User: The target is the addiction module toxin RelE from the Parcubacteria group: MRKIFPTGTFCRDVKRIVRRKRDISALYEIIEYLRIGKDIRLTSRPHKLQGKYEGCWECHIESDWILVWEYEDGGIVLARTGSHADLFE

The starting design is a 93-residue minibinder: MEITRLDIVPEYEDEEIEPSEDEDRIDSELVFRVSLADGRSALVSAEDEGDDVFAVFAFSDADGNFLPGEVRSGRLTRRELRQFRRLYREARR

Co-folded model of the target and the binder:
């Protein structure tokens, strides 16, 4: 079981998603899986990022909704969440 | 819920954010850390709509463990709004 460290940017990203009326329960289900070490490969297609978010991982919450995190000594840092456009444009 | 402390925090350690000049309007670009009377804390992102404030609270327990199932989103109650505005003004000084 790992500690989870949300960032301020992640918190603002969540606010944007809630304001767009998306159901954040799907996001928090995946975060819980990361916390307890449950395998998400078949449901969320996690993979490592390159470029801007080198060293981070991403997975898919829903079709246009991704979660970006980084493994750190002592846990997981939640970096960003939202659409590809929100995070990379 | 009873908020006892509010701090304006940088999103990343290497980022500096200057609050707006309007002390009465919560700046939506800021992120806050609040302490609660029950010993929990939260990271908070807020949108000040004038009459109301919409906020997301990402709670952590007293040991600093993030509680994903206890995220709160929605409009602050009148009491919470008064607390938040007072503490925000104090943090701006």
């Amino acid at each position: 079981m790992r500690k989870i460290f949300p960032t301020g940017t992640f918190c603002r990203d969540v606010k944007r998603i809630v304001r767009r009326k998306r159901d954040i329960s799907a996001l928090y289900e995946i975060i819980e899986y990361l916390r307890i070490g449950k395998d998400i490969r078949l449901t969320s297609r996690p993979h490592k990022l390159q470029g801007k978010y080198e060293g981070c991982w991403e997975c898919h919450i829903e079709s246009d909704w991704i979660l970006v995190w980084e493994y750190e000594d002592g846990g997981i840092v939640l970096a960003r969440t939202g659409s590809h456009a929100d995070l990379f444009e | 819920m009873e908020i006892t402390r509010l701090d304006i925090v940088p999103e990343y350690e290497d980022e500096e954010i200057e609050p707006s000049e309007d002390e009465d309007r919560i700046d939506s670009e800021l992120v806050f850390r609040v302490s609660l009377a029950d010993g929990r804390s939260a990271l908070v992102s807020a949108e000040d709509e004038g009459d109301d404030v919409f906020a997301v609270f990402a709670f952590s327990d007293a040991d600093g463990n993030f509680l994903p199932g206890e995220v709160r989103s929605g409009r602050l109650t009148r009491r919470e709004l008064r607390q938040f505005r007072r503490l925000y003004r104090e943090a701006r000084r």

What is the site like?

Advisor: It centers on a target helix carrying C11, R12, K15, V18 and R19, rich in positive charge. Nearby lie a strand with K3, I4 and P6, and a helical stretch from I24 to R35. All structures and binding outcomes here are computed, not measured. Each mutant is compared with the parent, the best design so far.

User: Should S73->L be avoided?

Advisor: Yes, predicted binding drops sharply. This binder strand position touches target V18, and leucine also reaches I24, while binder P68 loses target Y28. The larger side chain may crowd the interface.

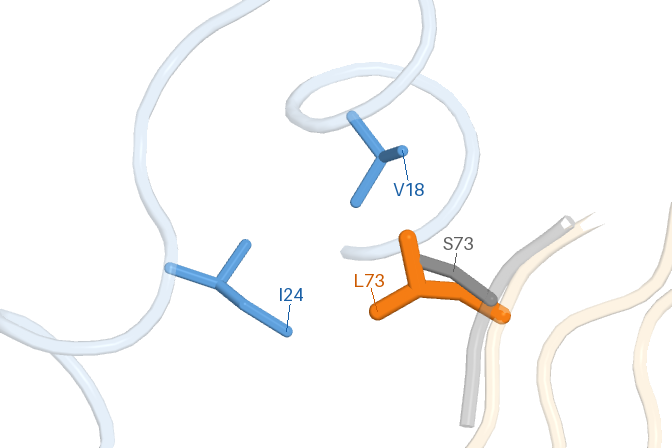
S73->L beside target V18 and I24, with the old side chain gray, the new one orange and target residues blue. Each close-up shows one of several predicted models, with close polar atoms joined by dashes; the text follows the consensus of the predictions, so the two can differ.

User: Tighter or looser binding after I26->F with N65->Q?

Advisor: Tighter, as predicted, so this becomes the parent. Both are in binder loops. Position 26 has no stable contact either way, while Q65 rests against target K3, which asparagine only grazed. Binder E29 also gains a salt bridge to target R12, and binder V56 reaches target V14. Neither swap can be credited alone.

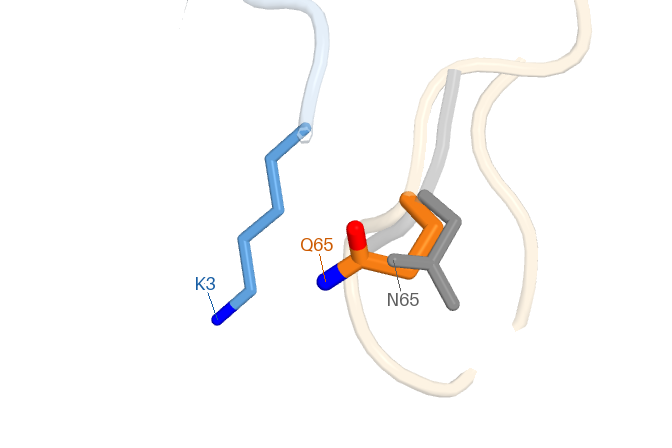
N65->Q beside target K3.

User: What is your verdict on S28->W, L43->M, P68->Y and S73->W together: help, hindrance or neither?

Advisor: A large predicted hindrance. In the binder's loops, W28 loses a backbone hydrogen bond to target K15, and position 68 trades target I31 for Y28. On its strands, M43 only brushes target P6, where leucine packed, and W73 adds target I24 to V18. Added bulk may be the trouble, but the blame cannot be divided.

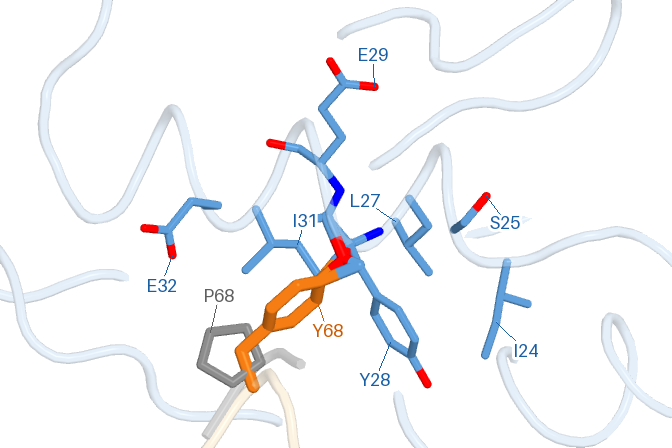
P68->Y near target I24, Y28, I31 and E32.

User: Should I prioritize A46->Y?

Advisor: No, predicted binding falls steeply. The backbone of this binder strand residue hydrogen-bonds to target K15. With tyrosine that bond goes, the binder shifts, and its Y12 lets go of target G8 and T9. The ring probably does not fit the original arrangement.

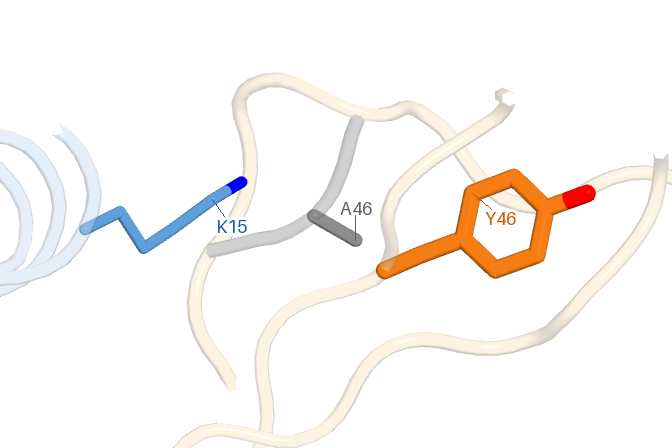
A46->Y beside target K15.

User: Should S28->D be avoided?

Advisor: Not necessarily; it is predicted to be neutral, and the parent stays. This binder loop residue holds target K15 through its backbone, which aspartate does equally well. The added negative charge forms no salt bridge.

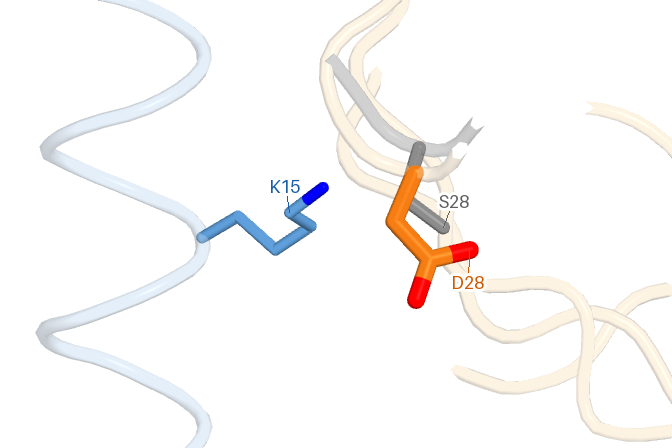
S28->D beside target K15.

User: Tighter or looser after I8->P, Y12->E, E29->Q and R79->E?

Advisor: Looser, in the prediction. Binder loop residue Y12 lies against target G8, T9 and R12 and hydrogen-bonds to the backbone of the first two; glutamate merely skims T9. Binder Q29 keeps its backbone bond to target R12 but, being uncharged, loses the salt bridge. Strand position 8 and helix position 79 make no lasting contact, so the loop swaps are likelier causes.

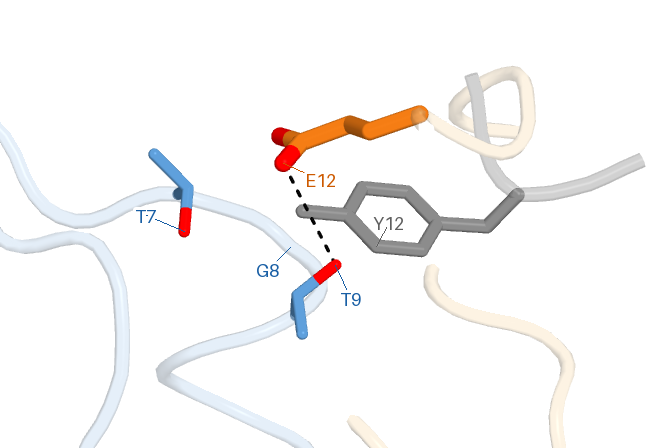
Y12->E near target T7, G8 and T9, with the old binder laid onto the new pose.

User: Help, hindrance or neither for E29->D, E47->D, E49->F and F54->V?

Advisor: A predicted hindrance. In the binder's loops, D29 loses the salt bridge to target R12, and F49 the one to R19. On its strands, V54 gives up phenylalanine's packing against target K15, V18 and R19. Binder D47 pairs with both K15 and R19, where glutamate paired only with R19, but that apparently cannot compensate.

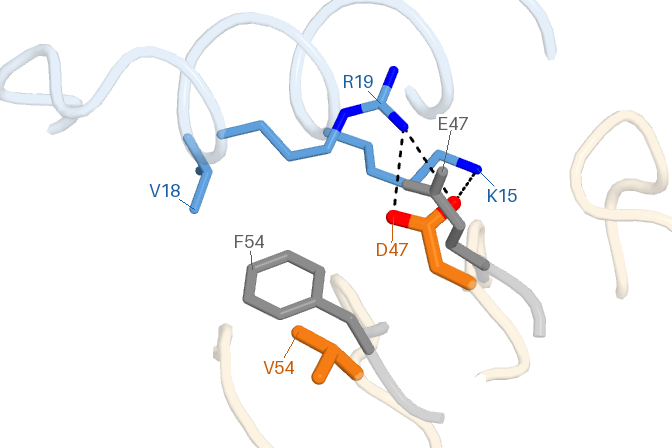
E47->D and F54->V beside target K15, V18 and R19.

User: Should I prioritize S28->W by itself?

Advisor: No, binding is expected to fall. The loop's backbone bond to target K15 survives this time, but binder Y12 loses its hold on target G8 and T9. Since aspartate is tolerated here, tryptophan's bulk may be disturbing nearby contacts.

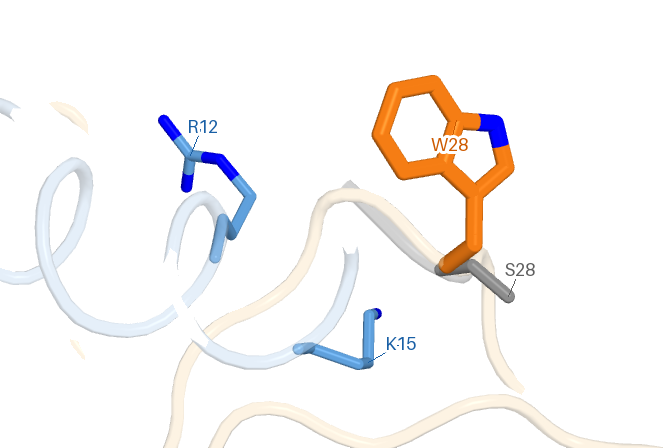
S28->W beside target R12 and K15.

User: Should V31->F with S45->Q be avoided?

Advisor: Yes, modelled binding drops a long way. Binder loop position 31 sits on target G8 and R12, and phenylalanine adds T9, while binder Y12 loses its bonds to G8 and T9. On the binder strand, Q45 still hydrogen-bonds to target K15 but no longer packs against it. Both swaps enlarge residues facing the helix, which suggests crowding.

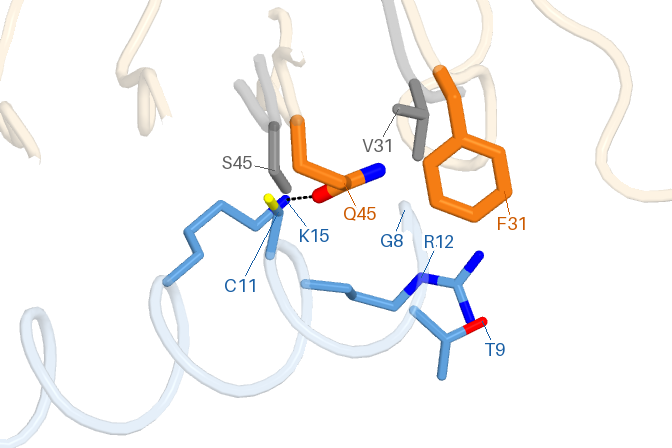
S45->Q and V31->F beside target G8, T9, C11, R12 and K15.

User: Tighter or looser after V44->K, A46->G, E49->D and V71->A?

Advisor: Far looser by prediction, with no reliable bound arrangement to inspect. In the parent's strands, V44 grazes target C11, A46 bonds to target K15, and V71 rests on target Y28; loop residue E49 pairs with target R19. Glycine and a new charge might destabilize the binder's sheet, but that is conjecture.

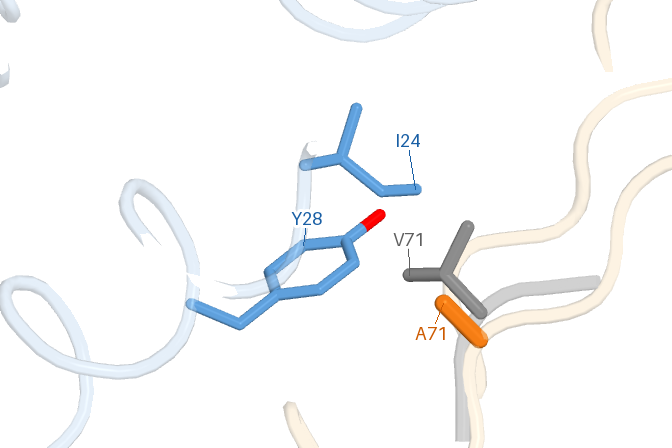
V71->A near target I24 and Y28.

User: What is your verdict on A58->L?

Advisor: A predicted help, and it is carried forward. Alanine on this binder strand makes no consistent contact, whereas leucine reaches target P6, F10 and C11. Binder L43 moves from P6 to C11. Leucine probably fills a hydrophobic gap between the target's strand and helix.

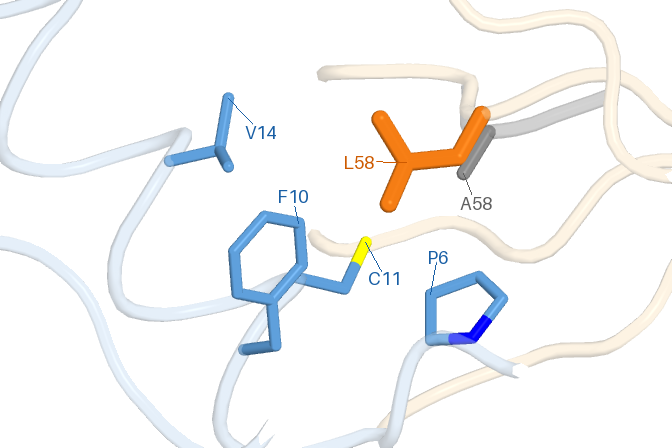
A58->L beside target P6, F10, C11 and V14.

User: Should I prioritize reversing the earlier swap, with Q65->N?

Advisor: No particular reason; predicted binding is about unchanged, and the parent keeps Q65. The shorter loop side chain only brushes target K3, so glutamine's packing there seems to matter little.

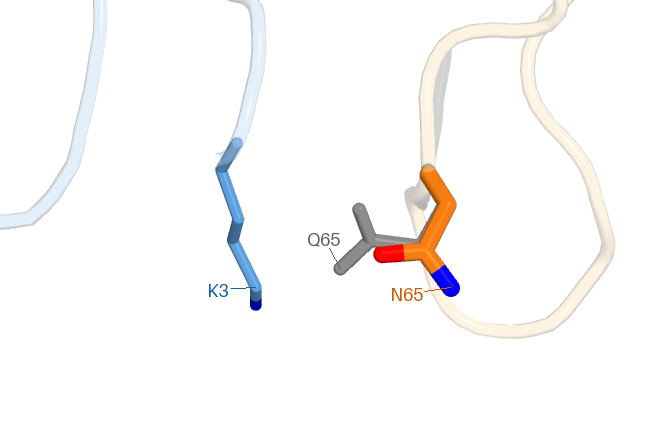
Q65->N beside target K3.

User: Should Q65->N be avoided when combined with F66->L, G69->D and V71->T?

Advisor: No, the set boosts predicted binding and becomes the parent. In the binder loop, N65 touches target K3 and hydrogen-bonds to R35 and the backbone of I4. L66 keeps phenylalanine's packing on target I4 and P6, adds Y28 and I31, and bonds through its own backbone to I4 and R35. Binder D69 just grazes target Y28, and strand residue T71 keeps valine's contacts with target I24 and Y28. The loop seems to seat more closely, though no single swap is shown to be responsible.

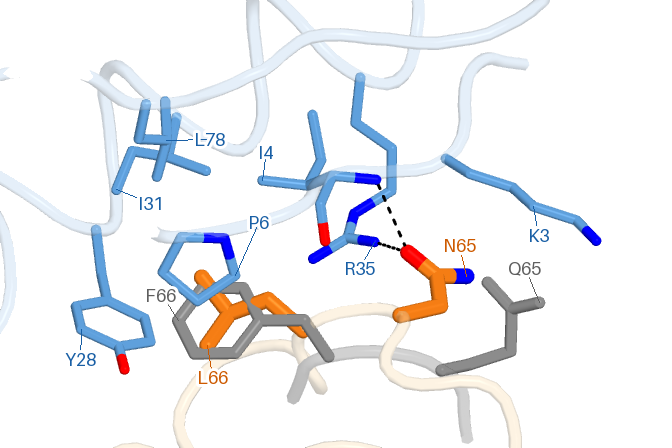
F66->L and Q65->N among target K3, I4, P6, Y28, I31 and R35.

User: Tighter or looser after E47->M with P68->A?

Advisor: Neither, really, in the prediction, so the parent stands. Binder strand residue 47 loses its salt bridge to target R19 and most of its contact with K15, while loop residue 68 still touches target E32. That bridge may be dispensable, perhaps because binder E49 also pairs with R19.

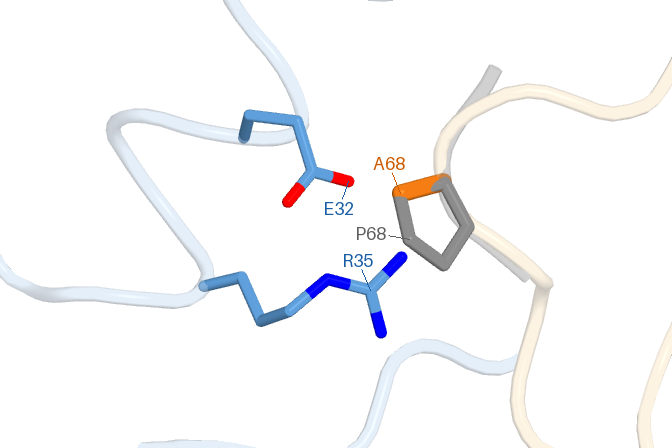
P68->A near target E32 and R35.

User: Help, hindrance or neither for L43->E?

Advisor: A predicted hindrance. Leucine on this binder strand covers target P6, T7 and C11; glutamate keeps only C11. Binder L66 and T71 also lose target Y28 and I24, respectively. A charged group likely suits this largely nonpolar patch poorly.

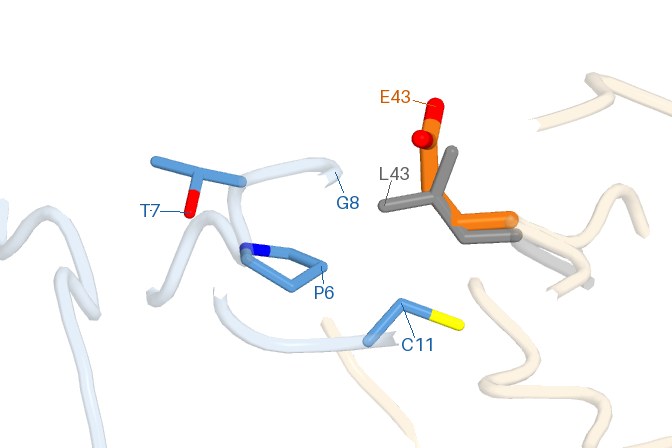
L43->E beside target P6, T7, G8 and C11.

User: Should I prioritize L66->R?

Advisor: No, computed binding falls. Arginine in this binder loop lies along target I4, F5 and P6, but loses Y28, I31 and the backbone bonds to I4 and R35. A long, positive side chain probably fits badly in a hydrophobic spot next to target R35.

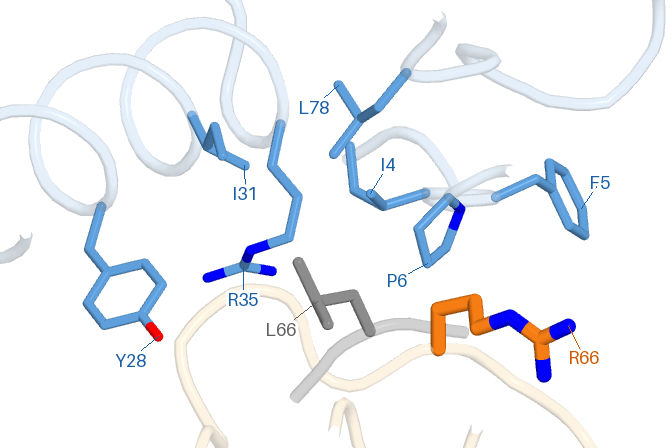
L66->R among target I4, F5, P6, Y28, I31 and R35.

User: Should E11->A with D69->V be avoided?

Advisor: Not necessarily; the pair is predicted to be neutral, and the parent is kept. Of these binder loop positions, 11 has no stable contact before or after, and 69 only skims target Y28. Binder T71 loses target I24, at little apparent cost.

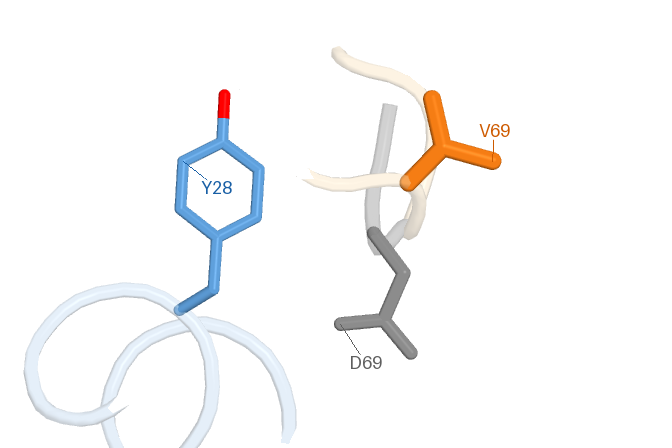
D69->V beside target Y28.

User: Tighter or looser after L43->N?

Advisor: Looser, as modelled. Asparagine keeps target C11 and hydrogen-bonds to the backbone of P6, but gives up leucine's packing on P6 and T7. Binder L66 again loses target Y28. With glutamate also worse, this strand position seems to need hydrophobic coverage more than a polar bond.

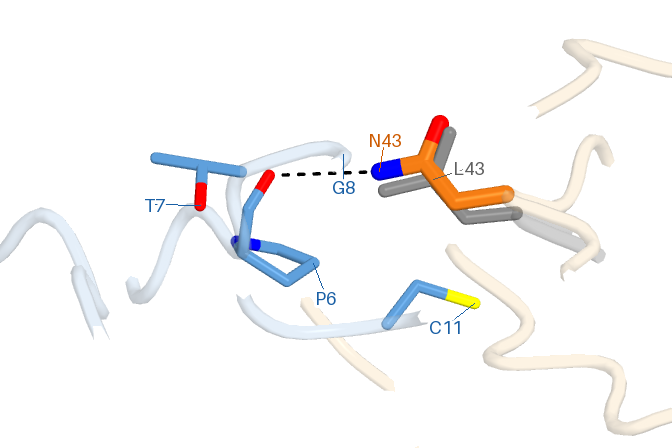
L43->N beside target P6, T7, G8 and C11.

User: Which design comes out best?

Advisor: It carries I26->F, A58->L, F66->L, G69->D and V71->T, with position 65 back at asparagine. Its interface is confidently modelled, and it is predicted to bind far better than the starting design.

Its sequence is: MEITRLDIVPEYEDEEIEPSEDEDRFDSELVFRVSLADGRSALVSAEDEGDDVFAVFLFSDADGNLLPDETRSGRLTRRELRQFRRLYREARR

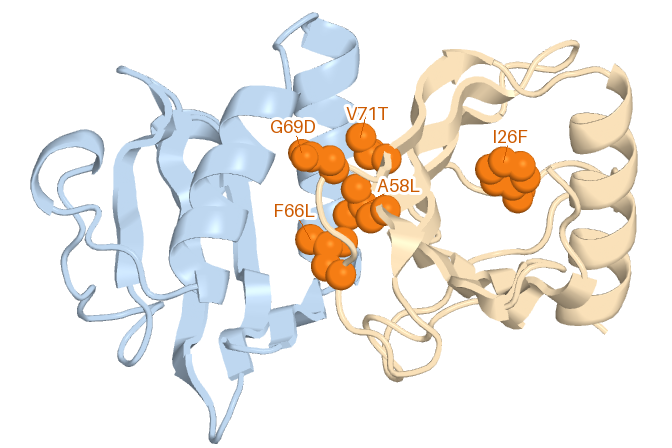
The whole final complex, with the target pale blue, the binder pale orange and side chains that differ from the start as orange spheres.

User: What does this target want from a binder?

Advisor: The predictions favor leucine at binder positions 43, 58 and 66. L43 and L58 cover the target patch around P6, F10, C11 and V14, while L66 spans target I4, P6, Y28 and I31. With N65, its backbone also anchors the loop to target I4 and R35.

Along the target's positive helix, they favor keeping binder E29 and E49 opposite R12 and R19, F54 and V56 against V18, and the hydrogen bonds to K15 from binder positions 28, 45 and 46. Support for E29, E49 and F54 comes only from combined swaps. Binder positions 11, 47, 68 and 69 look more tolerant.

They disfavor polar or charged residues at binder position 43, arginine at 66, and bulky ones at 28, 46 and 73, and possibly at 31 and 45. Extra size appears to pay where there is a hydrophobic gap to fill, as at 58.